# Shaping a minibinder for a bacterial lactoylglutathione lyase

A helical tyrosine marks this site on a bacterial lactoylglutathione lyase, with an arginine and a phenylalanine nearby. The starting design, a 90-residue minibinder, lies across it. Nothing here is measured at the bench: every structure and every effect on binding comes from a model.

Target: MKLEHVAIWTTDLERLKAYYTTYFLGVPNQKYTNPNTLFQSYFLTFGSGARLELMSKPEIPVNNNDTIDRQHLGIIHLAFGVPTKADVDQMALKLQTAGFKILRGPRITGDGYYEFETLDPDNNRIEVTTLA

Starting binder: SFMSALEQLKRIRKLLEEDESPEALREIAAGAYAIYVVEKGGGKSPKPKRLKKLVKKLKKAKDEKEIKKIVKQIKDLLDEIIKELEEAEQ

Predicted complex (target, then binder):
């Protein structure tokens, strides 16, 4: 058994796909569209790990959860592993240069990782991490 | 390490050709600038400045014809940058 994918809803499918393909080197499949429900999705591959499914559909309620100061029960973040501390640093610099906020780090965690935290365009929490 | 800056910019160049969404194109173009600036170490050369200006123009553009024109200018500049980086590897 393996974790095959995680799915997230978005209101701007093409922008969110572009975010993960551009900065996280995601490889998208062909877009799926259900003509009856207007559901649309992409699956993004990141090497040999679990895939990320991006989904959109009319009238999905907005998420008003505070992902910065006040977290809520449920799925909290996605974490992307990179080979080295230098890769963590370079990704933080690229995202910051592109105009994305770095919430915390890069730093060494209590459990022995080197990582930073950011938000994707939909305010989903993202970690970029490697072993310290 | 990850993919090289040259490989990333070639990938970006292809994404700009294939994507038609204005919001996606703005995101991809911002990424091109970020990758190139990180590669150059923040130097004061003309191409990073010109790319930054084009990316800023793209963020403000609302008209579809203007967006396509700016994206074409970004693609042309990326072709120059990619050639420059390829020659530097030899």

The binder's first helix meets the target around T21, L25 and K94. Its second helix runs from the target's R15, past the tyrosine, Y23, to L93 and T97. Mutations always refer to the binder, and each mutant is made from, and compared with, the best design so far.

## Q8N/R11L/V38Y

What does Q8N/R11L/V38Y do to predicted affinity?

Result: It lowers it sharply. The shorter N8 loses the hydrogen bond to target K94, and leucine cannot reproduce R11's hydrogen bonds to the backbone of target T21 and G26. Y38 shifts from target L93 and K94 to Q90 and L93. The lost polar contacts may matter, but the mutations cannot be judged separately.

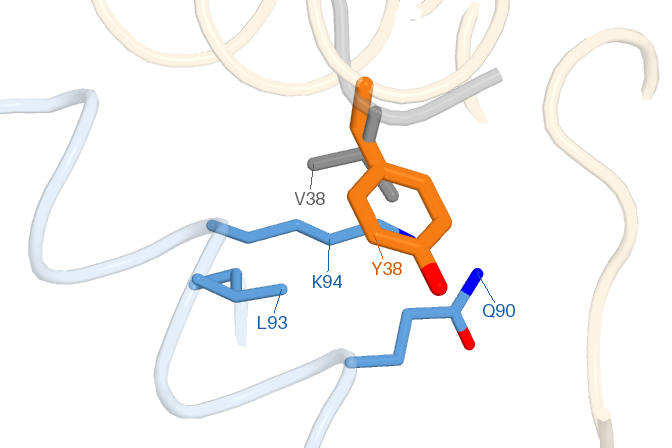
V38Y beside target Q90, L93 and K94, with the old side chain gray, the new one orange and target residues blue. Here and below, any dashes link polar atoms that lie close in one sampled model; only those that persist from model to model count as bonds in the text.

## G41K

Is the G41K mutant predicted to bind more strongly?

Result: No, about as well. Neither glycine nor lysine at this loop position keeps in touch with the target, so the new charge probably has no partner.

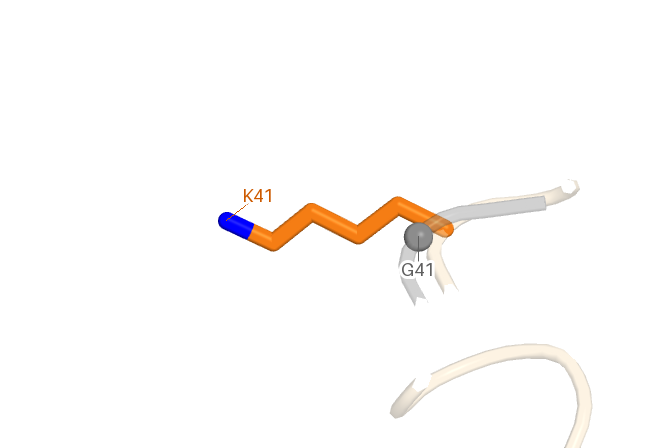
G41K, with no target residue near enough to draw.

## F2Y/A24S/P48I

If F2Y/A24S/P48I is introduced, what happens to binding?

Result: Predicted binding stays put. Y2 trades target V82 for D87, adding a backbone hydrogen bond there. S24 hydrogen-bonds to the backbone of target E14, while position 48 stays off the interface. Binder E27 and I28 lose some contacts, so gains and losses may cancel.

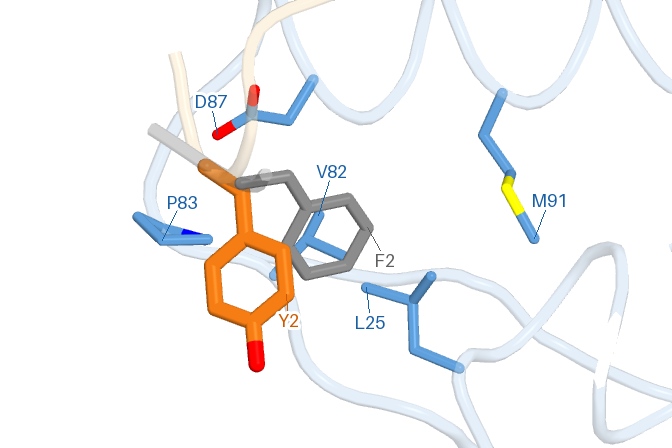
F2Y among target L25, V82, P83, D87 and M91.

## S1I/R11L/A34V

How does S1I/R11L/A34V change binding?

Result: It erodes predicted binding. L11 again lacks arginine's hydrogen bonds and only brushes target T21 and L25. V34 keeps alanine's neighbours, target K94, T97 and A98, and I1 makes no lasting contact. Binder E27 and G31 also lose backbone hydrogen bonds to target Y23, perhaps because valine nudges their helix, though no mutation is isolated.

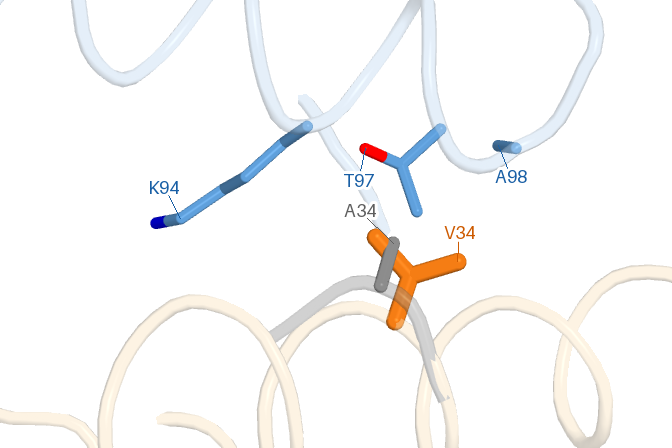
A34V against target K94, T97 and A98.

## R11Y

What happens to binding in the R11Y mutant?

Result: It is predicted to go down. Tyrosine still rests on target L25 and hydrogen-bonds to the G26 backbone, but the bond to T21 disappears. Arginine's flexible, multi-donor tip may suit this stretch of backbone better than a hydroxyl on a rigid ring.

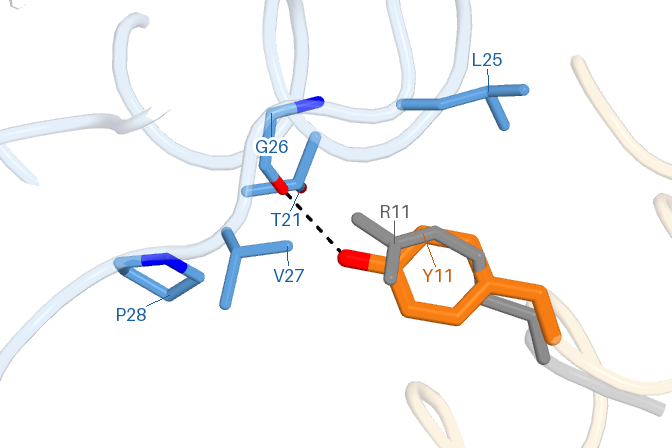
R11Y near target T21, L25, G26, V27 and P28.

## E27R

In which direction does E27R shift affinity?

Result: Steeply downward, by prediction. Binder E27 forms a salt bridge with target R15, hydrogen-bonds to Y23 and nestles among A18, Y19 and F100. With arginine, the model cannot place the binder reliably. A long, positive side chain probably fits poorly in this enclosed spot beside R15.

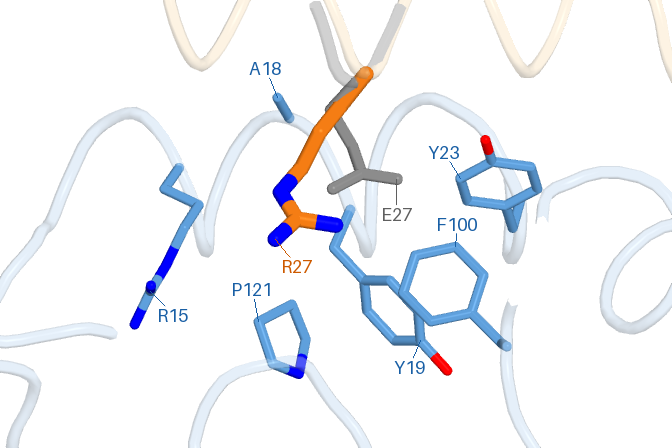
E27R amid target R15, A18, Y19, Y23, F100 and P121.

## A24S

What does A24S alone do to predicted affinity?

Result: Nothing meaningful; it holds steady. Alanine's nonpolar contact with target E14 becomes a hydrogen bond to that residue's backbone, and binder E27 slips off target Y19. The new bond may only repay the cost of taking a hydroxyl out of water.

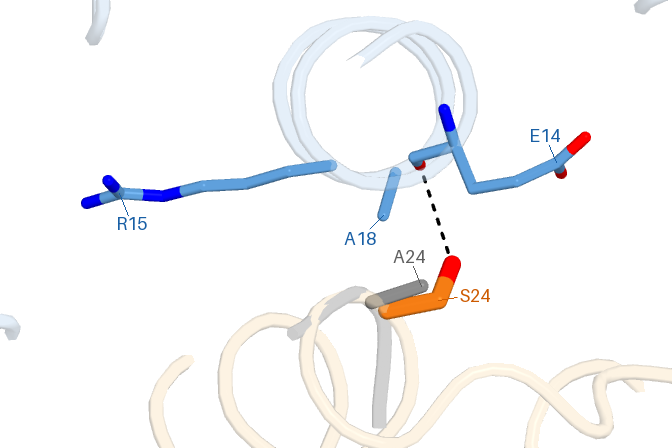
A24S beside target E14, R15 and A18.

## S1Y/D19W/S21N

Is the S1Y/D19W/S21N mutant predicted to bind more strongly?

Result: No, far more weakly, and its placement on the target is uncertain. Beforehand, binder D19 forms a salt bridge with target K17, S21 leans on target E14, and S1 grazes target D87. Tryptophan removes a charge and adds bulk at a polar edge, a plausible cause, though the other mutations could contribute.

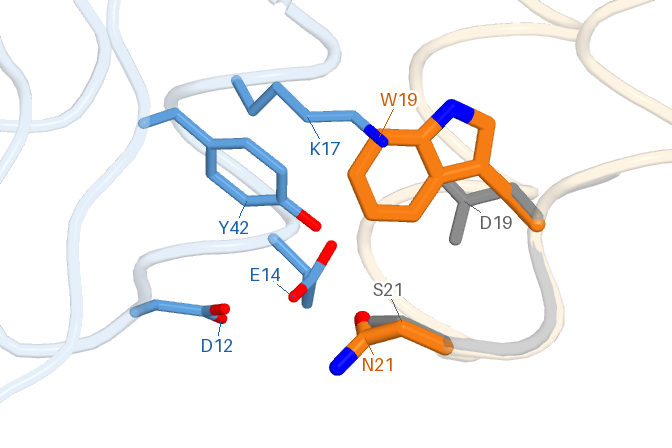
D19W and S21N laid onto the earlier design's pose, near target D12, E14, K17 and Y42.

## I28A

If I28A is introduced, what happens to binding?

Result: Predicted binding decreases. Isoleucine sits against target A18, whereas alanine only skims T22. Binder R11 switches its hydrogen bonds from the backbone of target T21 and G26 to that of L25, and E27 loses its backbone bond to target Y23. Alanine may leave a gap that lets the helices shift.

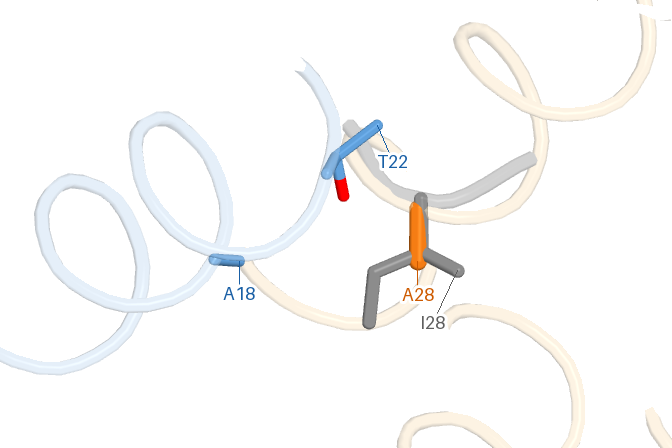
I28A facing target A18 and T22.

## F2G/E27W/A34F

How does F2G/E27W/A34F change binding?

Result: It severely erodes predicted binding. G2 abandons the nonpolar patch of target L25, V82 and P83. W27 reaches target P121 but gives up the salt bridge and the A18 contact, while F34 moves toward target Q90 and L93. Binder Q8 and R11 also lose hydrogen bonds. The large rings may displace the binder, but losing F2 could matter too.

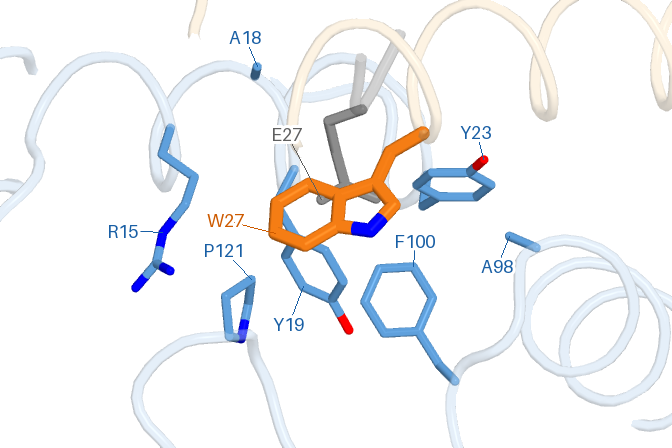
E27W among target R15, A18, Y19, Y23, A98, F100 and P121.

## S21G/A24S/E27A

What happens to binding in the S21G/A24S/E27A mutant?

Result: It is predicted to fall a long way. A27 retains only a backbone hydrogen bond to target Y23, and G21 lets go of target E14. Since A24S alone is neutral, suspicion falls on the emptied pocket at position 27, the more flexible loop, or both.

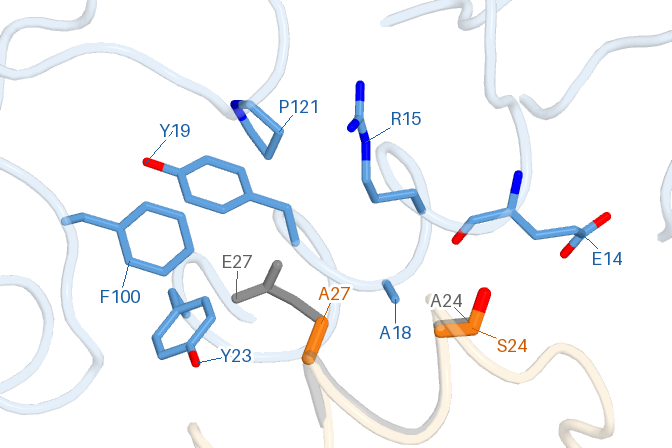
E27A and A24S near target E14, R15, A18, Y19, Y23, F100 and P121.

## E23R

In which direction does E23R shift affinity?

Result: Neither; predicted affinity is about unchanged. Binder E23 lies near the like-charged target D12. Arginine turns that into a salt bridge but brings positive charge close to target R15, so one repulsion seemingly replaces another.

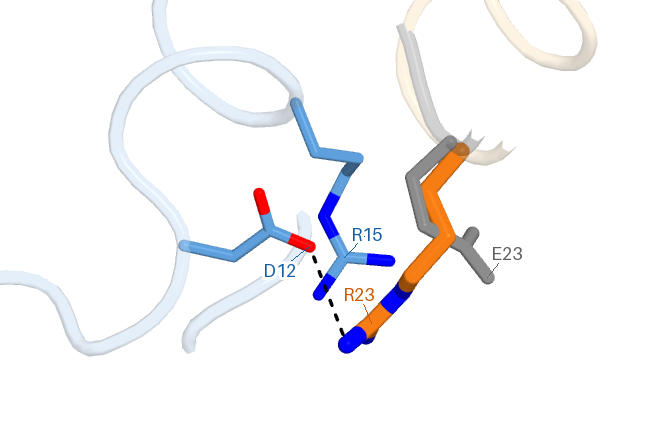
E23R beside target D12 and R15.

## Y33W

What does Y33W do to predicted affinity?

Result: Very little. Either ring lies against target T97, and the larger one finds no new partner. Binder E27 loses touch with target Y19, without evident cost.

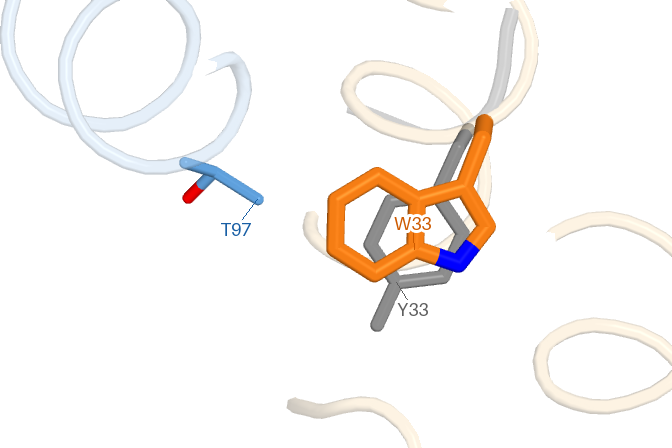
Y33W next to target T97.

## S1N/R11A/I28Q

Is the S1N/R11A/I28Q mutant predicted to bind more strongly?

Result: No, about as well. N1 and A11 have no lasting target contact, and Q28 only grazes target A18 and T22. The contacts do not explain why this costs so little. It does show that R11's hydrogen bonds are dispensable in some combinations, so they cannot fully account for the earlier losses.

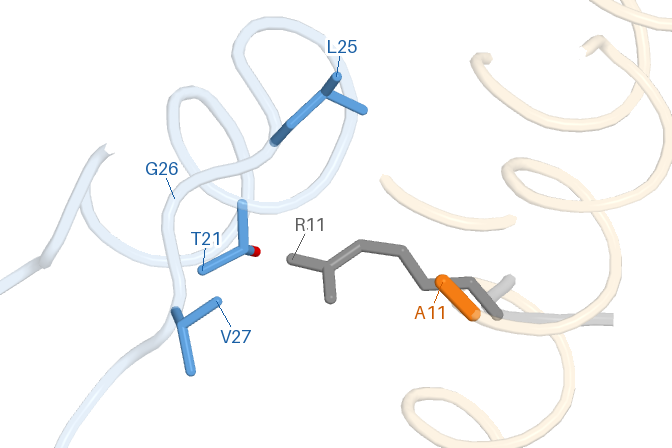
R11A near target T21, L25, G26 and V27.

## E27I

If E27I is introduced, what happens to binding?

Result: Predicted binding increases, and this becomes the best design so far. Isoleucine gives up the salt bridge and side-chain hydrogen bond, yet fits against target R15, A18, Y19 and Y23 and keeps the backbone bond to Y23. Binder A30 now reaches target A98. The pocket appears to prefer a medium-sized nonpolar group, which fills it without burying a charge.

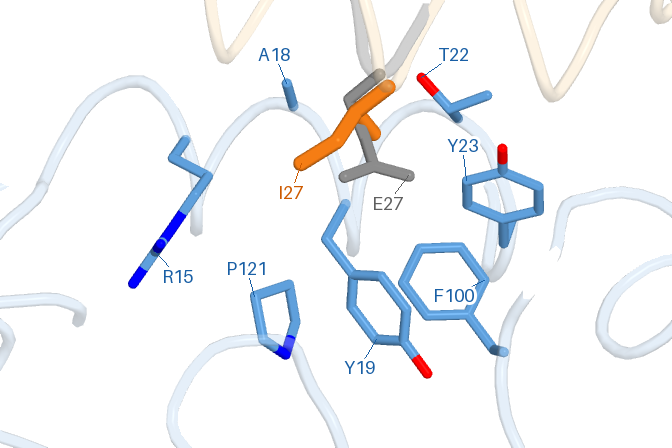
E27I amid target R15, A18, Y19, T22, Y23, F100 and P121.

## F2W/R11G/E23L

How does F2W/R11G/E23L change binding of the E27I design?

Result: It greatly erodes predicted binding, leaving no trustworthy arrangement of the complex. Beforehand, binder F2 sits among target L25, V82, P83, D87 and M91, R11 bonds to the target backbone, and E23 touches target R15. Tryptophan might crowd its patch and glycine might loosen the first helix, but neither is tested alone.

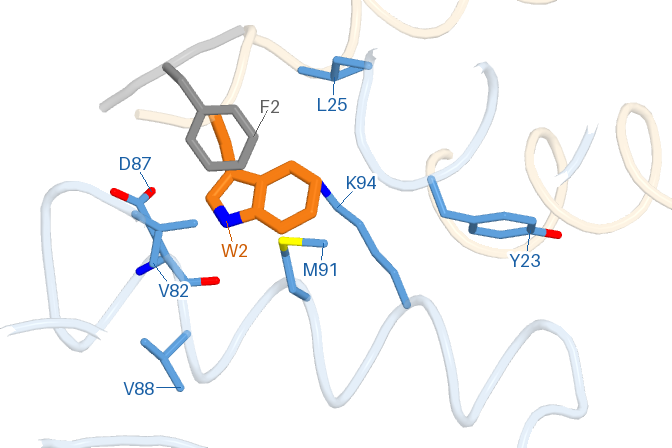
F2W laid onto the earlier design's pose, near target Y23, L25, V82, D87, V88, M91 and K94.

## A30D/S45Q/P48A

What happens to binding in the A30D/S45Q/P48A mutant?

Result: It is predicted to go up, and all three mutations join E27I in the best design so far. D30 touches target A98 as alanine does, and positions 45 and 48 remain off the interface. Binder D19 takes over from E18 and E20 as the partner of target K17, and S21 regains target E14. These shifts do not clearly explain the gain, and no single mutation can be credited.

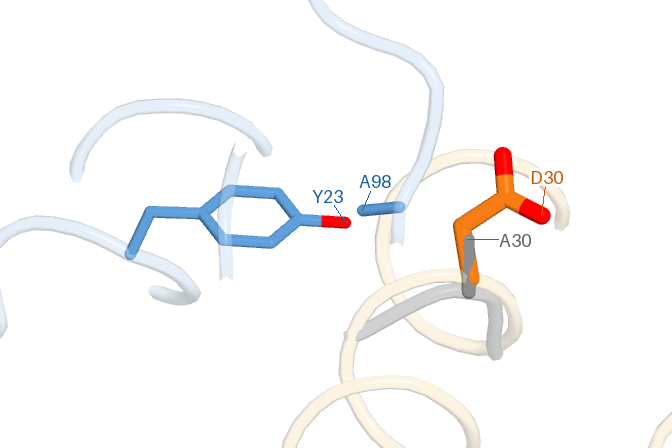
A30D beside target Y23 and A98.

## I28F

In which direction does I28F shift affinity?

Result: Downward, by prediction. Phenylalanine still meets target A18, but binder I12 leaves target T22 and I27 loses its backbone hydrogen bond to target Y23. The ring is probably too bulky for the space.

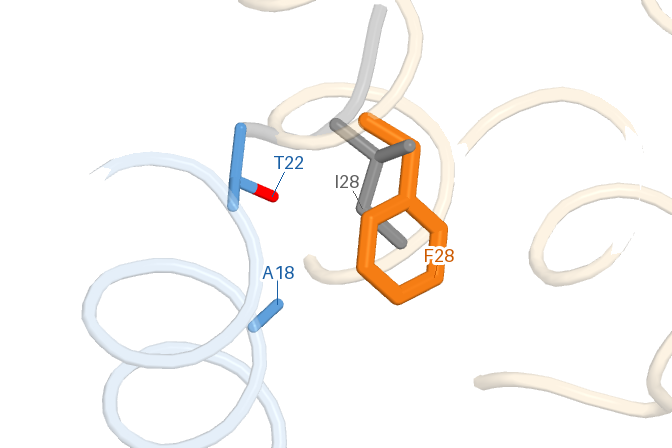
I28F facing target A18 and T22.

## I28V

What does I28V do to predicted affinity?

Result: Nothing meaningful, so the mutation is not kept. Valine touches target A18 and T22 only lightly, with no changes elsewhere. Size seems to matter here: isoleucine, valine and, in combination, glutamine are accommodated, while alanine and phenylalanine are less so.

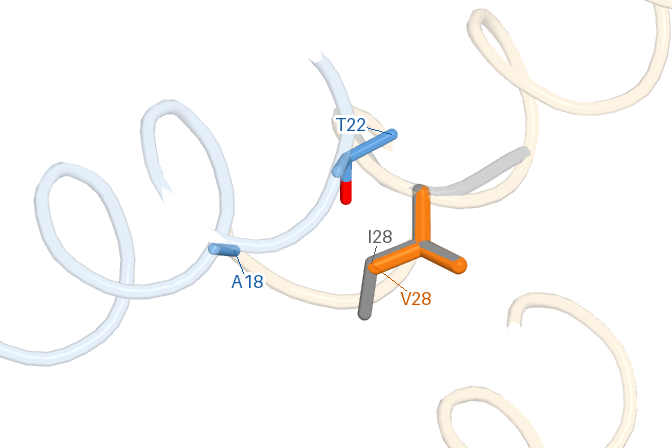
I28V beside target A18 and T22.

## What this target wants from a binder

The best design overall carries E27I/A30D/S45Q/P48A. It is predicted to bind far better than the start, with a confidently modelled interface.

Final binder: SFMSALEQLKRIRKLLEEDESPEALRIIADGAYAIYVVEKGGGKQPKAKRLKKLVKKLKKAKDEKEIKKIVKQIKDLLDEIIKELEEAEQ

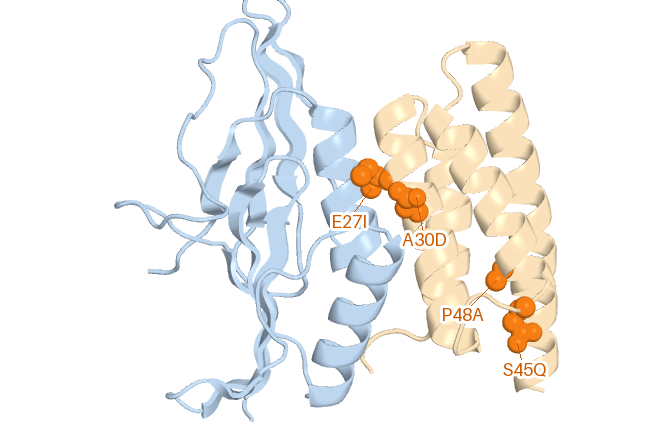
The final complex, with the target pale blue, the binder pale orange and side chains that differ from the start as orange spheres.

The predictions favor a snug second helix, centred on a medium-sized nonpolar side chain at binder position 27 against target R15, A18 and Y19. Isoleucine does best among those tried. Arginine is strongly disfavored, as are the combinations containing alanine or tryptophan. Position 28, over target A18, also needs moderate size. Backbone hydrogen bonds from binder I27 and G31 to target Y23, and nonpolar contacts from A34, V37 and V38 along target L93 to A98, complete this face.

Around that core, the predictions favor keeping binder F2 on the target's V82, P83 and M91 patch, Q8 bonded to target K94, and an acidic loop residue near target K17, though the evidence comes only from combined mutants. Arginine is preferred to tyrosine at position 11, without being indispensable. Positions 23, 24, 33 and 41 tolerate the substitutions tried but gain nothing. Avoid overfilling or hollowing out positions 27 and 28, and do not assume that an added salt bridge or hydrogen bond will improve predicted binding.